Engineer: A lone tryptophan sits among the helices of this site, on a tail assembly chaperone from Amycolatopsis. The target sequence is: MTNTYSLDSLKADLDKEFAPLKLEVAGEELVLRNLMRVGEKDREAVLGALKAVEALNIDEENTSPEDISVLARHIETILVIVTANGKGQKLADAVNGDVALSMRIVELWVEATQPGEAENSPA

The starting minibinder, our first template, is: DSSVKALVFIVALLLFLIGVLRQLAIKAKRKGNDDEEEEEIEEIMEKLAEKAEKIEKKYEKAKKEE

Analyst: That is the target's Trp109, and the binder meets the site with two helices. Every structure and every shift in binding here comes from computation, not experiment.

Engineer: What does L24I/E37T do, with one substitution in each binder helix?

Analyst: It ranks far worse, and no reliable pose emerges. In the template, Leu24 nestles among the target's Leu35, Arg43, Val46 and Leu47, while Glu37 forms a salt bridge with Arg43. Isoleucine's branch near the backbone may fit poorly, and threonine lacks the charge, but the effects can't be separated.

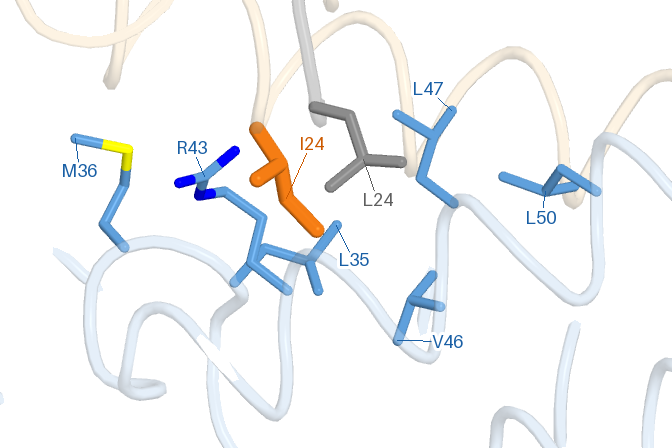
L24I laid onto the template's pose near target Leu35, Arg43, Val46 and Leu47, with the old side chain gray, the new one orange and target residues blue. Only one of the repeated predictions is pictured each time, with dashes for its possible hydrogen bonds; the text goes by what most predictions agree on, which may be fewer bonds.

Engineer: And K54L, in the second helix?

Analyst: That is computed to be unfavorable, and the pose becomes uncertain. Lys54 lies against the target's Glu60, an acidic loop residue that plausibly prefers a positive neighbor to a greasy one.

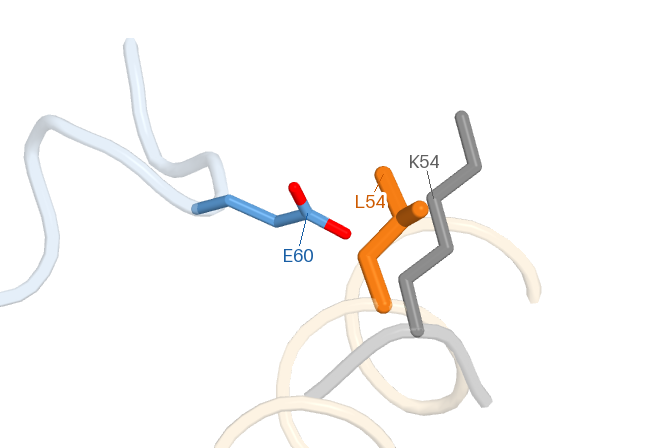
K54L beside target Glu60.

Engineer: How does K27F/I44W fare?

Analyst: Worse than the template. Phe27 gives up the lysine's hydrogen bonds to the backbone of target Leu35 and Val38. Trp44 keeps the isoleucine's partners, Lys51 and Glu54, hydrogen bonds to the latter and reaches Leu47 and Leu50, but the binder's Glu37 loses its salt bridge. Neither substitution can be blamed alone.

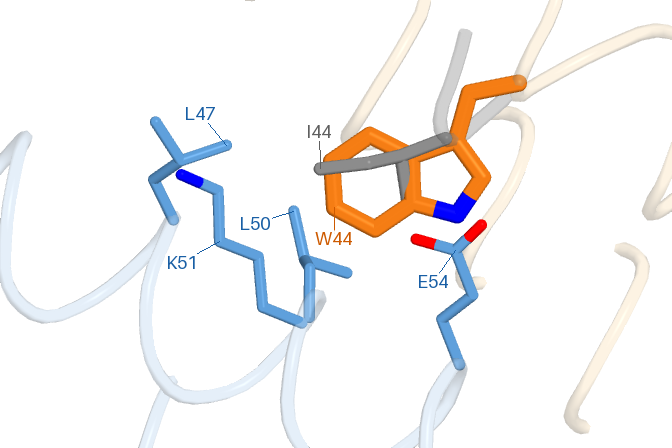
I44W with target Leu47, Leu50, Lys51 and Glu54.

Engineer: What about L24A/I41Y?

Analyst: The pair is computed to be strongly unfavorable, with no dependable pose. Both original residues touch the target's Leu47. Alanine could leave a hollow there, and tyrosine could crowd it. Leu24 looks important, though it has not been changed by itself.

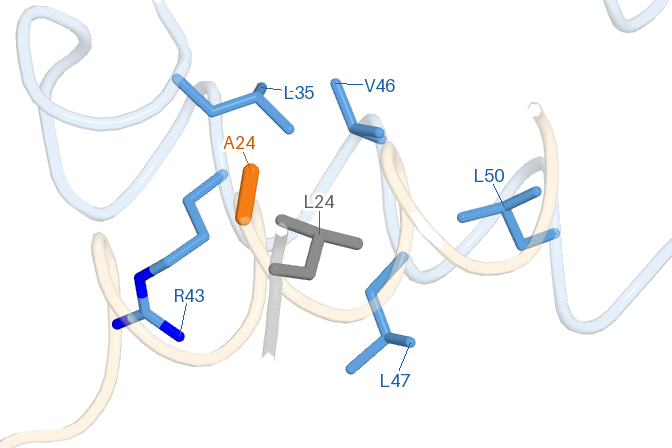
L24A laid onto the template's pose, among target Leu35, Arg43, Val46, Leu47 and Leu50.

Engineer: Where does V20I/I55F land?

Analyst: It ranks better and becomes the template. In the first helix, Ile20 stays against the target's Trp109 and trades Leu50 for Ile78. In the second, Phe55 lies along Ile58, Asp59 and Glu60, where isoleucine met Asp59 and Thr63. Larger nonpolar side chains may fill these spaces more fully, though the credit belongs to the pair.

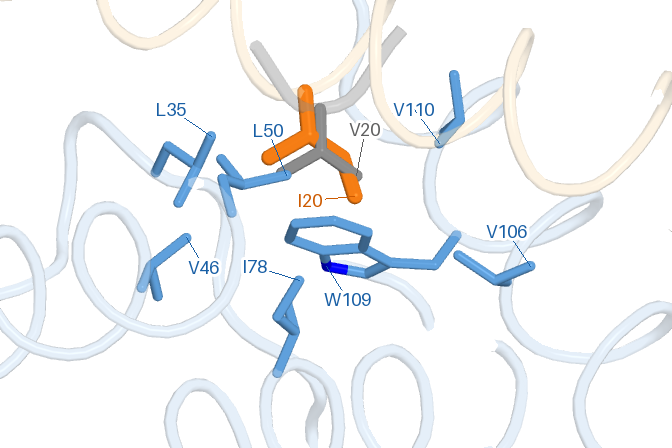
V20I with target Leu50, Ile78 and Trp109.

Engineer: What happens with E40Y/K58R, both in the second helix?

Analyst: The result is computed to be unfavorable. Tyr40 touches the target's Leu47 but forfeits the glutamate's salt bridge to Lys51. Arg58 keeps the lysine's bridge to Glu61, so the lost charge pair at position 40 is the likelier cause.

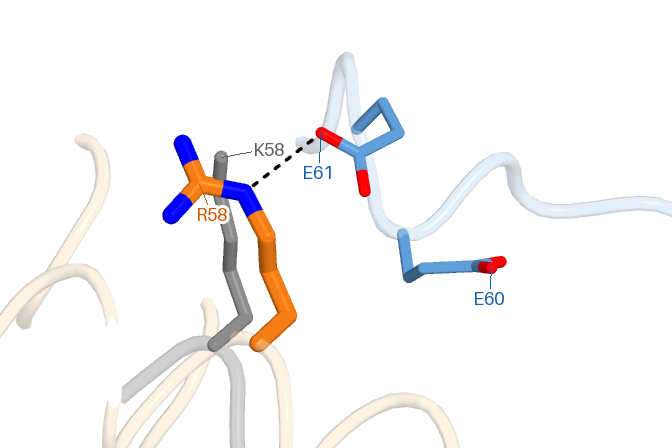
K58R beside target Glu60 and Glu61.

Engineer: And K27T on its own?

Analyst: This one is computed to be favorable and is carried forward. Threonine still touches the target's Met36 and Arg43, though the lysine's hydrogen bonds to the target backbone go. Removing a positive charge near Arg43 may help. Phenylalanine removed it too, in a pair that ranked worse, so size or the accompanying substitution may also matter.

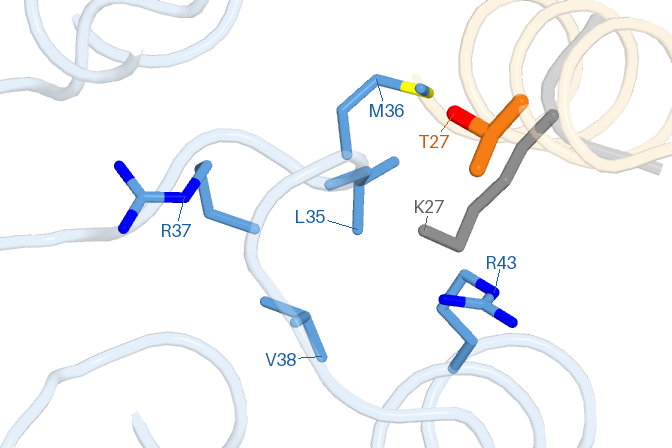
K27T with target Leu35, Met36 and Arg43.

Engineer: What does the F55M round show?

Analyst: Methionine ranks worse, so Phe55 stays. It keeps the target's Ile58 and Glu60 but loses Asp59 and Thr63. A broad, rigid ring seems to cover this loop better than a flexible chain, which suggests phenylalanine contributed to the earlier gain.

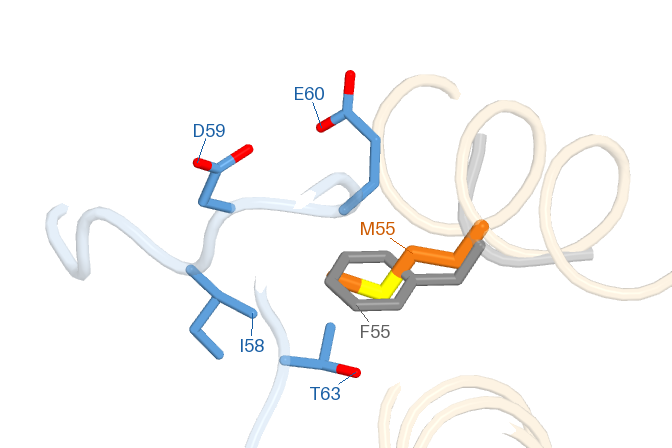
F55M against target Ile58, Asp59, Glu60 and Thr63.

Engineer: How about Q23N, in the first helix?

Analyst: It ranks better and joins the template. By this stage Gln23 merely rests on the target's Pro115. Asparagine keeps that contact and hydrogen bonds to the backbone of Val110, perhaps because the shorter chain positions its amide well.

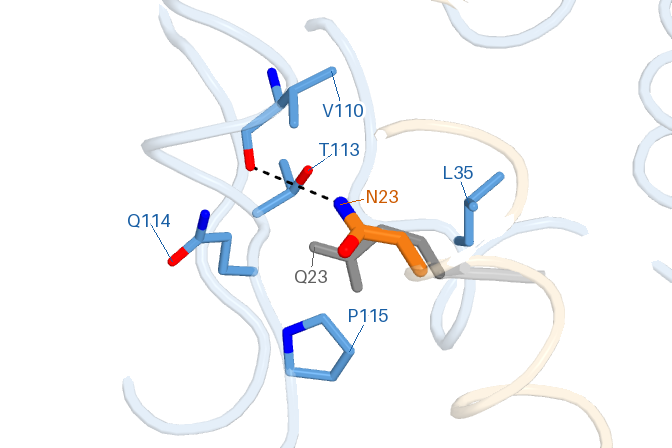
Q23N near target Val110 and Pro115.

Engineer: And G19Y, one turn back along that helix?

Analyst: The substitution is computed to be unfavorable. Glycine only grazes the target's Val110, and tyrosine settles against it. However, binder Phe16, Ile20 and Ile26 lose touch with Met103, Val106 and Pro115, respectively, as if the ring were propping the helix away.

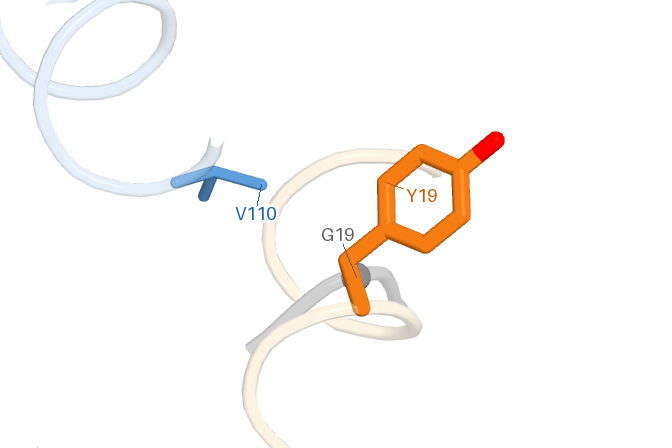
G19Y beside target Val110.

Engineer: What comes of T27I/K58Y?

Analyst: Together they rank worse. Ile27 adds the target's Arg43 to the threonine's contacts with Leu35 and Met36. Tyr58 still lies on Glu60 and Glu61 but cannot form the salt bridge. That loss is a reasonable suspect, although the extra bulk at position 27 could also count.

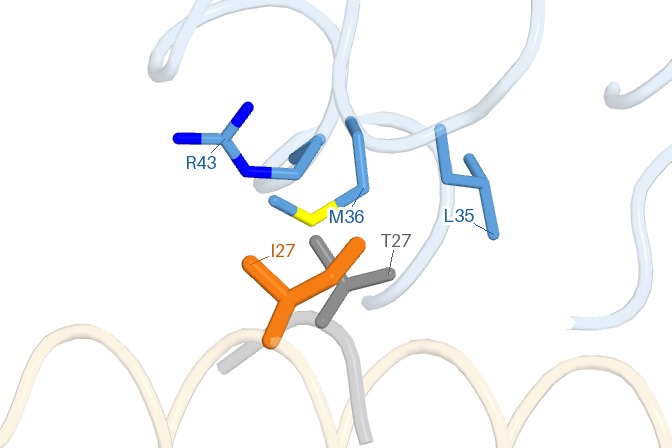
T27I with target Leu35, Met36 and Arg43.

Engineer: And L17F/A28E, both in the first helix?

Analyst: The pair is computed to be favorable, making a new template. Phe17 retains the leucine's contacts with target Leu50, Val53 and Ile75 and extends to Leu71, His74 and Ile78, so this largely nonpolar pocket appears to have room for a ring. Glu28 forms a salt bridge with Arg43, where alanine had no lasting contact. Either or both could explain the gain.

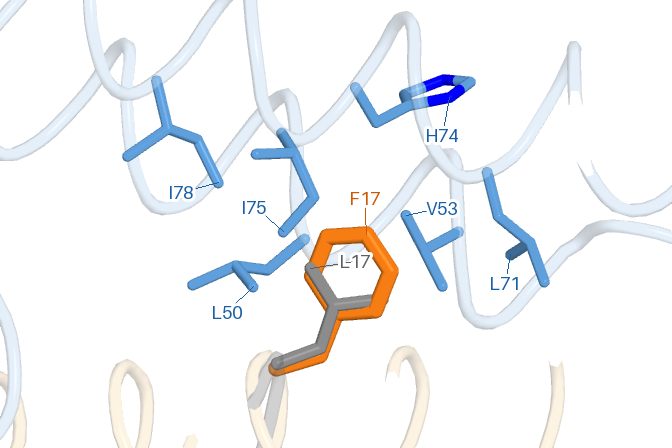
L17F among target Leu50, Val53, Leu71, His74, Ile75 and Ile78.

Engineer: What does F9I do, near the start of that helix?

Analyst: It ranks about the same, and the template keeps Phe9. Both side chains touch the target's Ile68 and Met103, so the ring seems dispensable here.

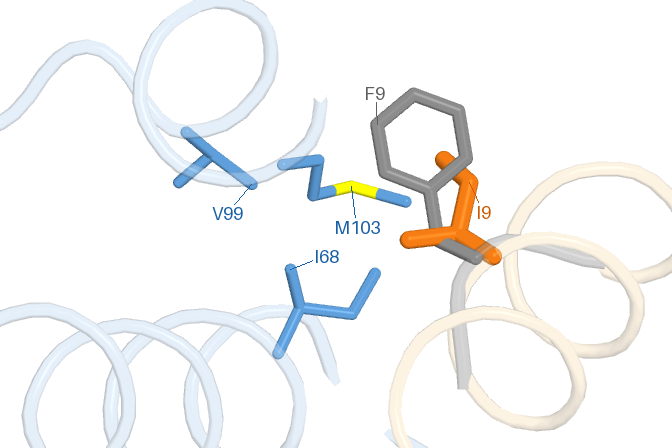
F9I near target Ile68 and Met103.

Engineer: How does L7V/L13N compare?

Analyst: It ranks worse. Leu7 only brushes the target's Glu60 and Thr63, and valine makes no persistent contact. Leu13 sits among Ile68, Leu71, Ile75 and Met103, and asparagine loses both isoleucines. A polar amide in that oily patch is probably the larger cost.

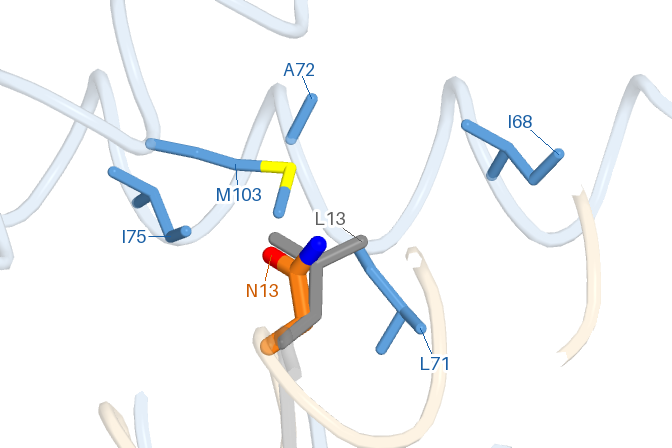
L13N among target Ile68, Leu71, Ile75 and Met103.

Engineer: What about F16L/K31L, also in the first helix?

Analyst: The pair is computed to be roughly neutral and is not adopted. Leu16 matches the phenylalanine's contacts with target Met103, Val106 and Glu107. Leu31 removes a positive charge near Arg43 but also a hydrogen bond to the backbone of Met36, and those effects may cancel.

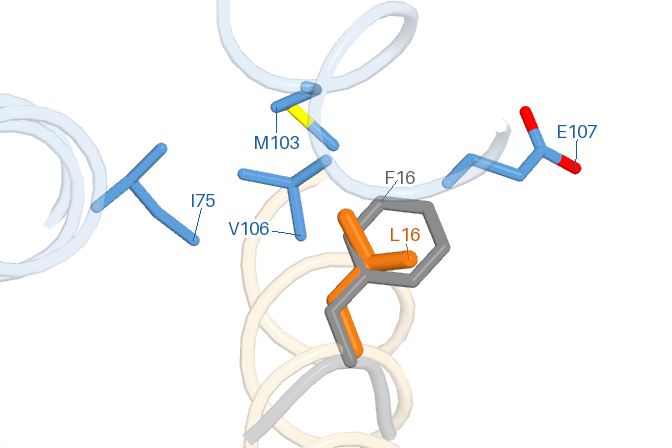
F16L with target Met103, Val106 and Glu107.

Engineer: And S3K?

Analyst: The ranking is essentially unchanged, so Ser3 remains. At this tip of the first helix, neither side chain makes steady contact with the target.

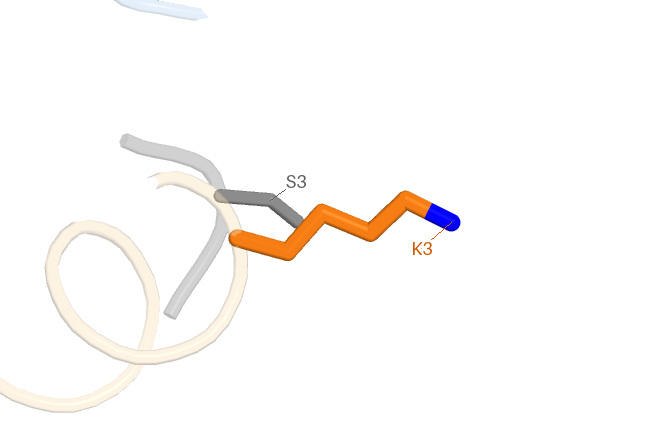
S3K, with no target residue close enough to be drawn.

Engineer: Which design comes out best overall?

Analyst: The template carrying L17F/V20I/Q23N/K27T/A28E/I55F. It ranks far better than the start, and its interface is predicted with confidence. Its sequence is: DSSVKALVFIVALLLFFIGILRNLAITEKRKGNDDEEEEEIEEIMEKLAEKAEKFEKKYEKAKKEE

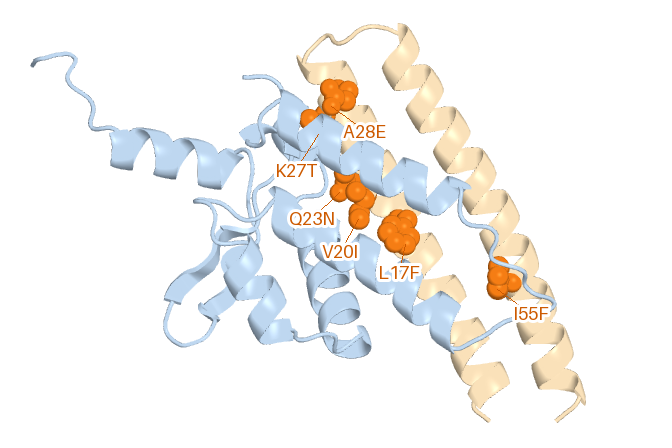
The final complex, with the target pale blue, the binder pale orange and side chains that differ from the start as orange spheres.

Engineer: So what does this target want from a binder?

Analyst: The predictions favor a nonpolar face on the binder's first helix: Leu13 against target Ile68 and Ile75, Phe17 in the pocket by Leu50 and His74, Ile20 against Trp109, and Leu24 by Leu35 and Leu47. Positions 9 and 16 appear to accept aromatic or aliphatic side chains. Short polar residues suit positions 23 and 27, and in the second helix Phe55 suits the target's loop.

Around that core, the favored designs match charges: binder Glu28 with target Arg43, Glu40 with Lys51, and Lys54 and Lys58 by Glu60 and Glu61. The predictions argue against tyrosine at binder position 19, leucine at 54 and methionine at 55. Less certainly, since these substitutions came in pairs, they discourage polarity at 13, replacing Leu24, and removing the charge at 40 or 58.